The binder covers a largely nonpolar surface on the preprotein translocase subunit SecB. A helical stretch of the target forms the core of this site, flanked by strand and loop residues from near the N-terminus and by a loop toward the C-terminus.

Target sequence: MDIKDIRSSLQMKNFCFSKFSFVRDKVIKNGELNADIKKNIIPIGKHEYNVILTTTIEKDDMNIELVAEAQFLYESEDYSREESIINTNTVAIMFPFIRSQVTLLTSQPGMAPIILPPINTQKLK

Starting design, an 81-residue minibinder: SEEEEKEELRAKLLPFEGSSGQILTQILYDAYTVKFAEKNMTREQKEEMLRMFLEYLEKFSPHISEEDREKIKEILREIFQ

The two are predicted to dock like this:
Amino acid sequence: MDIKDIRSSLQMKNFCFSKFSFVRDKVIKNGELNADIKKNIIPIGKHEYNVILTTTIEKDDMNIELVAEAQFLYESEDYSREESIINTNTVAIMFPFIRSQVTLLTSQPGMAPIILPPINTQKLK
Amino acid sequence: SEEEEKEELRAKLLPFEGSSGQILTQILYDAYTVKFAEKNMTREQKEEMLRMFLEYLEKFSPHISEEDREKIKEILREIFQ
């Protein structure tokens, strides 16, 4: 066993949804799903971050905004990859819960639930 | 590798075809994505991740047979073991 192997962990804490907004437009768009996720990563201490993901969804006459927040602590023997990990792996960990929440919140009478497609976390802004 | 794990996942998902299969497939795919994104979770973190996935599985499960639900639960437990 290589005891010099780089050990790292990314620990999520205090995950919550802090905002949900559902608005119906006056104009019905084509049935195409348009979804966007914006990330805001705020350092809050040594190797510690508050990650805020704002998901916006347009489909038919619906406009949805869902904000998820969590705190992440990154611990590693080698911090050379910290920026990359914080910018991608935090989103990969949070997105499953965002997707499930969107589907749950859109499971209402008279509409088909929205299931967000897979997302490439390295391409988020 | 993530691609190798995705192929193994596809084999585990083959029995879950049907009306709710897409949701089940996505839950398992997402669980593997989290496992790949953070390999060094503590036992407490693994338990919390598992709890969150099981909670969503239960919320989506009115359209899923009890047998399939139990199979997915076992796979989720293995993922976060």

The structures described here, and every verdict on whether a swap strengthens, weakens or maintains binding, are computed rather than measured. Each trial makes one swap in the best design so far and is compared with that design.

## Trial 1: K39->G

Problem: K39 lies in a binder loop. What does K39->G do to predicted affinity?

Solution: Predicted affinity increases greatly, and this becomes the best design so far. The starting design has no reliable placement on the target, whereas the variant settles with G39 just grazing the target's S8. Glycine offers almost no contact itself, so it may help by removing bulk and charge or by letting the loop bend more freely.

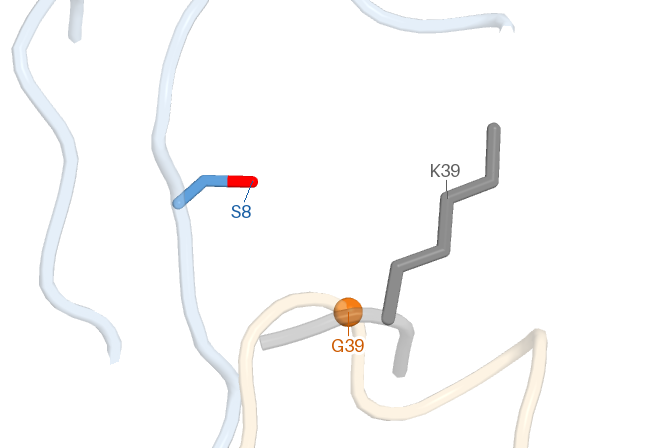
K39->G beside the target's S8, with the old side chain in gray, the new residue in orange and the target in blue. Each close-up shows one of several predicted models, with close polar atoms joined by dashes; the text goes by what most predictions agree on, which may be fewer bonds.

## Trial 2: K35->A

Problem: With G39 in place, how does K35->A in the binder's second helix fare?

Solution: It scores far below the best design so far and is dropped. Neither lysine nor alanine keeps a steady contact with the target, so the contacts do not explain the loss.

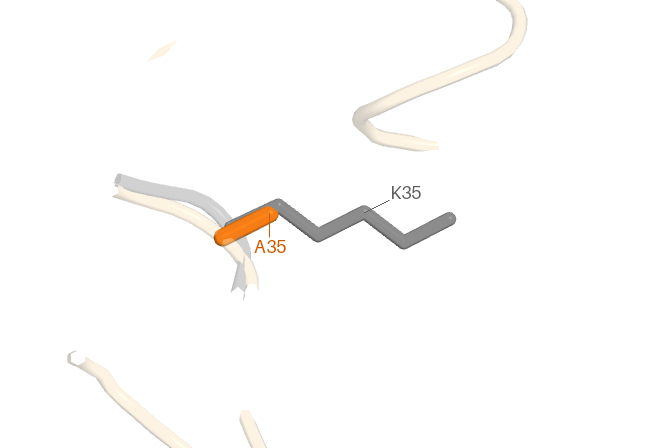
K35->A, with no target residue near enough to draw.

## Trial 3: D30->E

Problem: D30->E lengthens an acidic side chain in the second helix by one carbon. What follows?

Solution: Predicted affinity decreases sharply. D30 rests against the target's P96 and forms a salt bridge with its R99, while the glutamate variant cannot be placed with confidence. Since the charge is unchanged, this spot probably depends on aspartate's shorter reach. D30 stays.

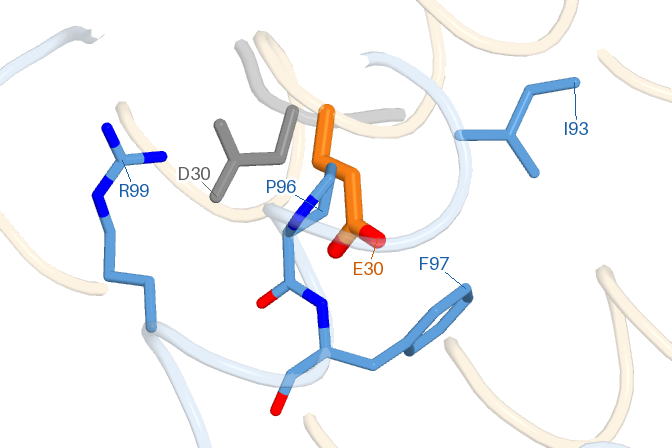
D30->E laid onto the earlier pose, near target residues I93, P96, F97 and R99.

## Trial 4: A37->L

Problem: A37->L enlarges a nonpolar side chain late in the second helix. How does the complex respond?

Solution: The swap is predicted to destabilize it severely and is set aside. A37 nestles against the target's N89 and I93, and its backbone hydrogen-bonds to N89. With leucine no dependable pose emerges, suggesting that this close approach leaves no room for a larger group.

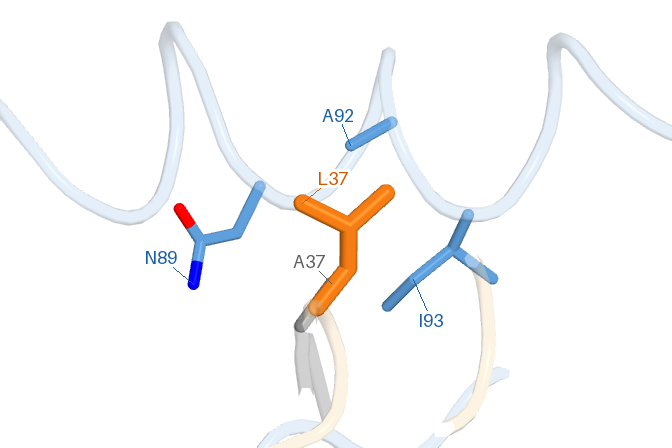
A37->L overlaid on the earlier pose, with target residues N89, A92 and I93.

## Trial 5: E38->W

Problem: Where does E38->W, which puts an aromatic group at the end of the second helix, rank?

Solution: It scores far below the best design so far, so E38 remains. Glutamate lies against the target's I93 and shares a backbone-to-backbone hydrogen bond with its L10. Tryptophan still bonds to the L10 backbone and touches target residues L10, M12 and I93. Elsewhere, however, the binder's I23, V34 and M52 lose contact with the target's T103, I93 and M12, respectively. The large ring seems to gain local packing at the expense of the wider fit.

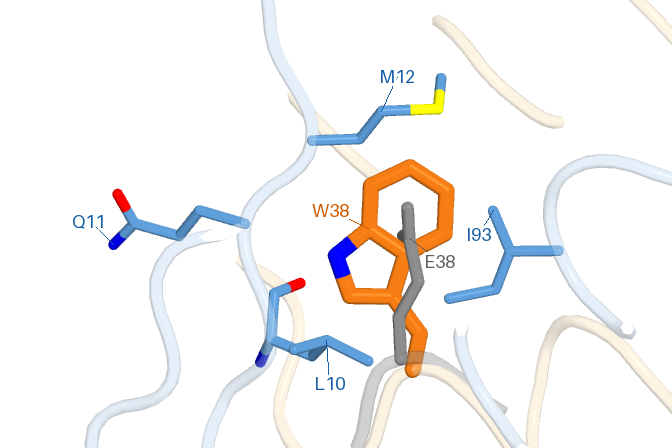
E38->W among target residues L10, Q11, M12 and I93.

## Trial 6: K59->W

Problem: What is the effect of K59->W in the binder's third helix?

Solution: The variant is a much poorer predicted binder and is not kept. Both side chains lean on the target's L104, and the binder's H63 even gains a contact with the target's S107. These contacts leave the decline unexplained.

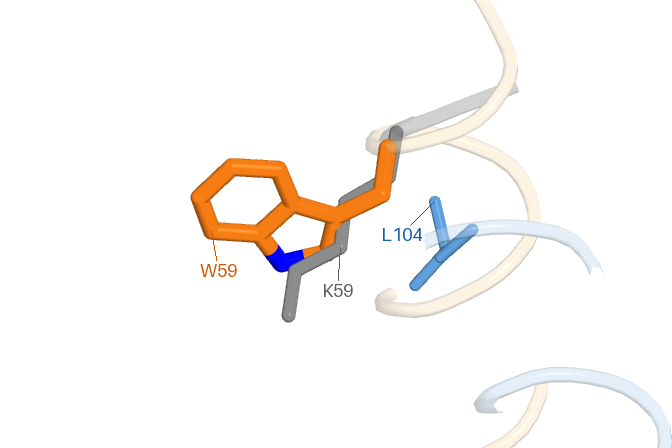
K59->W next to the target's L104.

## Trial 7: M49->A

Problem: M49->A shortens a side chain in the third helix. What happens to predicted affinity?

Solution: Predicted affinity decreases steeply, and M49 is retained. Methionine lies against the target's F97, a good match between a flexible, sulfur-containing chain and an aromatic ring. The alanine variant has no trustworthy placement, plausibly because a methyl group cannot fill that space.

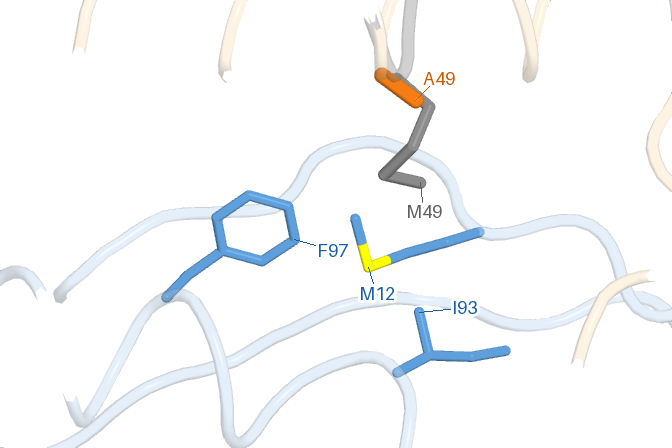
M49->A superimposed on the earlier pose, with target residues M12, I93 and F97.

## Trial 8: V34->Y

Problem: Is V34->Y, in the second helix, expected to stabilize or destabilize the complex?

Solution: It is predicted to destabilize the complex greatly. V34 fits against the target's nonpolar I93 and P96, but with tyrosine the binder's position becomes uncertain. A long ring with a polar tip is probably too much for a space suited to valine, which stays.

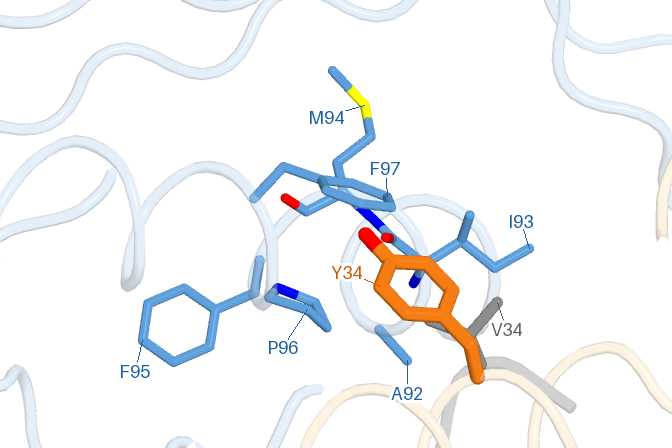
V34->Y laid onto the earlier pose, beside target residues A92 through F97.

## Trial 9: H63->L

Problem: H63->L makes a position in the third helix nonpolar. How does the variant compare?

Solution: It is a better predicted binder and becomes the best design so far. Histidine has no lasting contact with the target, whereas leucine brushes its S107. The binder's Y56 also gains packing against the target's L104, so the benefit may come from a better seating of the helix.

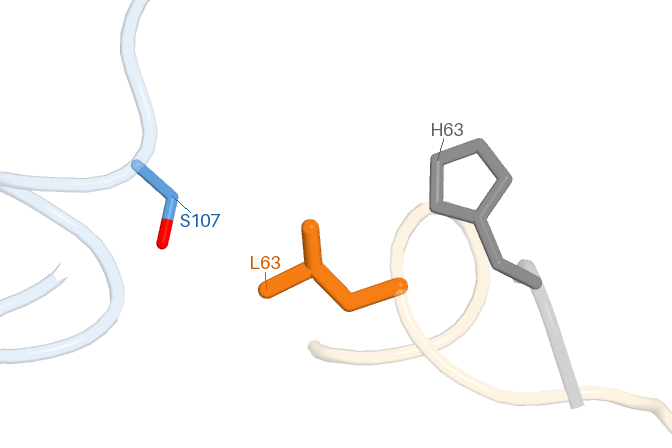
H63->L near the target's S107, with the old binder laid onto the new pose.

## Trial 10: K35->A

Problem: The design now carries G39 and L63. What does K35->A do in this setting?

Solution: Predicted affinity again decreases by a wide margin, and K35 stays. As before, neither residue holds a steady contact with the target. Lysine might support the binder's own helix or its charge balance, but the contacts offer no answer.

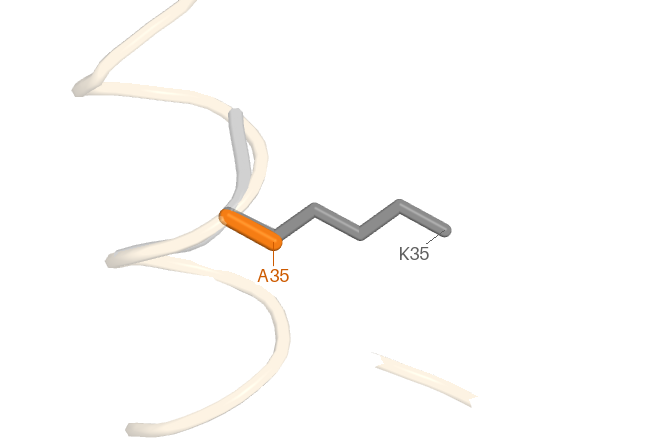
K35->A, with no target residue within drawing range.

## Trial 11: M52->Q

Problem: M52->Q puts a polar side chain of similar length into the third helix. What is the result?

Solution: The variant scores far below the best design so far and is discarded. M52 reaches a hydrophobic cluster formed by the target's M12, F15 and F97. Glutamine keeps only the F97 contact, and the binder shifts position. Its amide likely suits this oily patch poorly, because burying a polar group without a hydrogen-bond partner is costly.

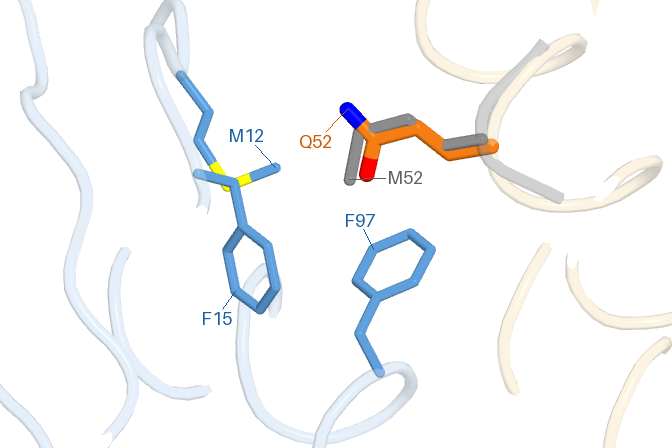
M52->Q facing target residues M12, F15 and F97.

## Trial 12: L63->D

Problem: How does the design fare when L63->D adds a negative charge to the third helix?

Solution: It becomes a far poorer predicted binder, so L63 is kept. Leucine only skims the target's S107, yet with aspartate no convincing pose is found. So light a contact hardly explains the loss. Aspartate's charge or its weak tendency to form helices may be responsible.

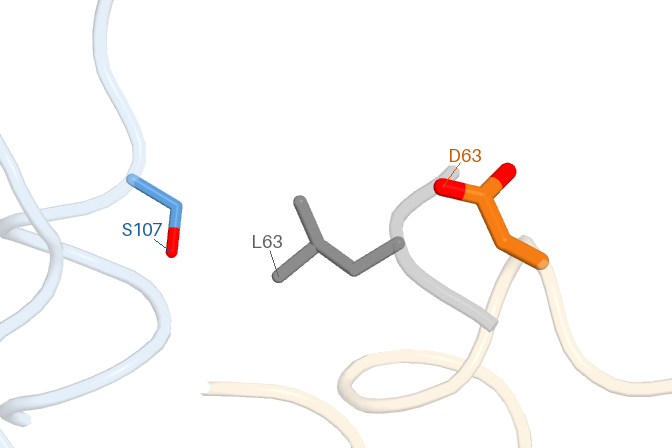
L63->D overlaid on the earlier pose, near the target's S107.

## Trial 13: M52->G

Problem: M52->G removes this third-helix side chain altogether. How is the complex affected?

Solution: The swap is predicted to destabilize it strongly, and M52 stays. Nothing remains to reach the target's M12, F15 and F97, and the binder has no reliable placement. Glycine may also loosen the helix, but together with the glutamine result, this points to a need for nonpolar bulk.

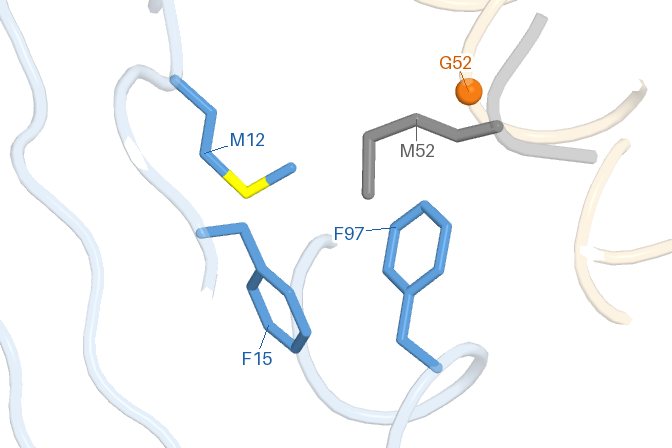
M52->G with target residues M12, F15 and F97.

## Trial 14: A37->G

Problem: What comes of A37->G, which takes a methyl group off the second helix?

Solution: Predicted affinity decreases markedly, and A37 remains. Alanine's hydrogen bond to the target's N89 and its packing against N89 and I93 give way to a faint touch on N89. The binder's M49 gains contact with the target's I93, but its V34 loses that contact, and its E38 and N40 lose hydrogen bonds to the target backbone at L10 and S8, respectively. With leucine also disfavored, alanine appears small enough to fit while still steadying the end of the helix.

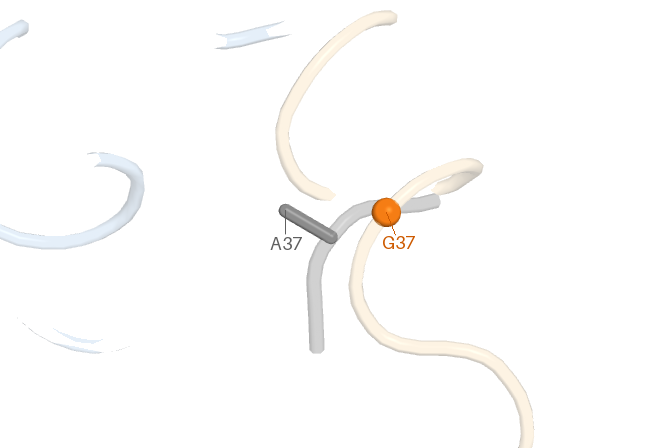
A37->G, with the old binder laid onto the new pose and no target residue close enough to show.

## Trial 15: I23->L

Problem: I23->L moves a side-chain branch early in the second helix. Where does this variant rank?

Solution: It scores above the best design so far and takes its place. Isoleucine touches the target's T103, whereas leucine meets its I115, a more hydrophobic partner that may account for the gain. The binder's K35 also comes near the target's K4, a like-charge pairing that is apparently tolerated.

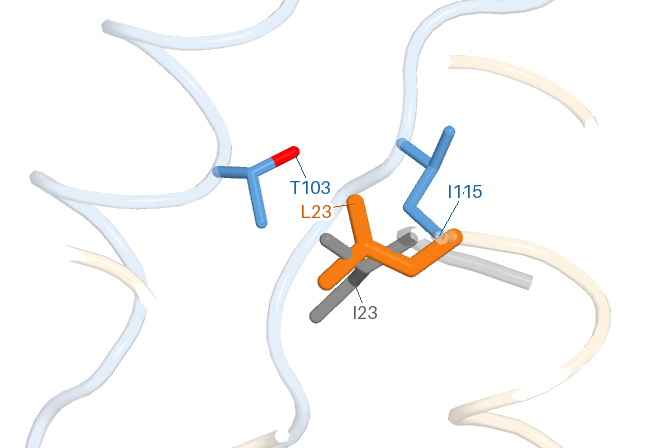
I23->L with target residues T103 and I115.

## Trial 16: Q22->M

Problem: With L23 carried forward, what does Q22->M do at the neighboring helix position?

Solution: It gives a much poorer predicted binder and is dropped. Q22 rests on the target's I115, while methionine finds no steady partner. The binder's F36 also loses its packing against the target's D2 and its backbone hydrogen bond with I3. The binder's Q45 gains a hydrogen bond to the target's L10 backbone, and K35 leaves the target's K4, but these changes seem not to compensate.

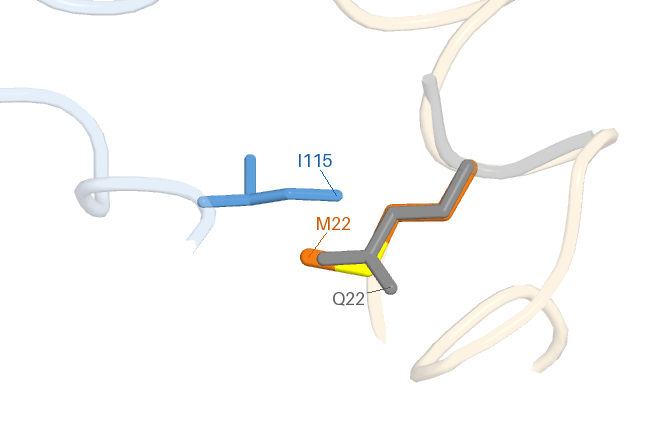
Q22->M beside the target's I115.

## Trial 17: K59->A

Problem: K59->A trims a lysine in the third helix. How does predicted affinity respond?

Solution: Predicted affinity stays about the same, and the best design so far keeps K59. Alanine still touches the target's L104, so lysine's charge and length appear dispensable. Given the tryptophan result, the position may tolerate losing bulk more readily than gaining it.

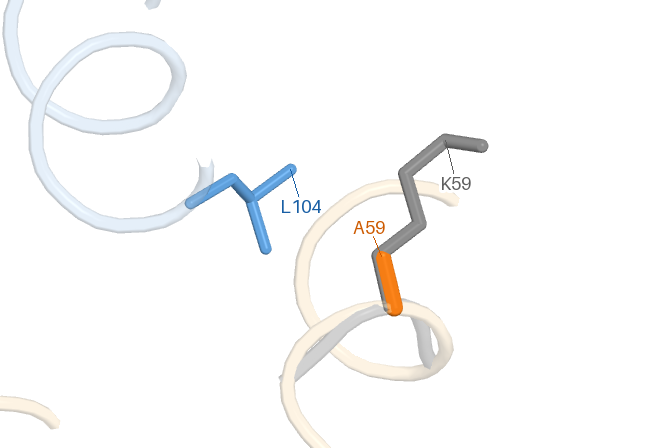
K59->A next to the target's L104.

## The best design and what the target wants

The best design overall combines K39->G, H63->L and I23->L. It scores far above the starting design, and its interface is predicted with confidence.

Final sequence: SEEEEKEELRAKLLPFEGSSGQLLTQILYDAYTVKFAEGNMTREQKEEMLRMFLEYLEKFSPLISEEDREKIKEILREIFQ

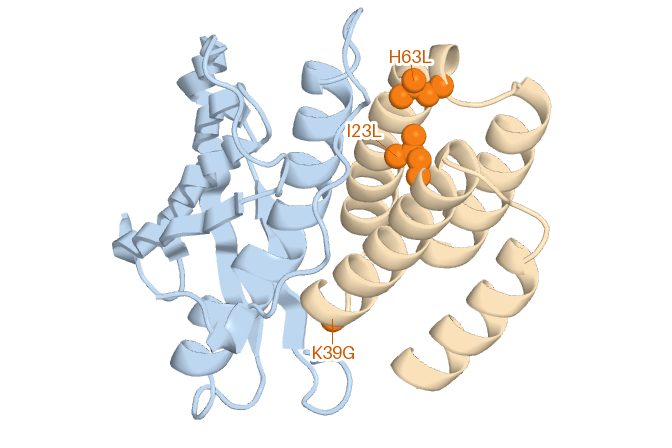
The whole final complex, with the target in pale blue, the binder in pale orange and the side chains that differ from the start as orange spheres.

The predictions favor a binder that lays two helices over SecB's nonpolar surface. In the binder's third helix, they call for long hydrophobic side chains at M49, against the target's F97, and at M52, against its M12, F15 and F97. The binder's aromatic F53, Y56 and F60 extend this packing along the target helix from P96 to L104, although no swap tests them.

In the second helix, the predictions favor a close match of size and shape: a short acid at D30 for the target's R99, compact V34 and A37 near its I93, and Q22 and L23 against its I115. Hydrogen bonds from the binder's F36, E38 and N40 to the target's N-terminal backbone secure the edge of the modelled interface. Around the margins, the favored binder residues are glycine at 39, leucine at 63 and, for unclear reasons, lysine at 35, while 59 accepts lysine or alanine.

The binder swaps predicted to be worth avoiding are large side chains at 34 and 37, tryptophan at 38 or 59, a longer acid at 30, methionine at 22, aspartate at 63, a polar residue at 52, and trimming at 35, 37, 49 or 52.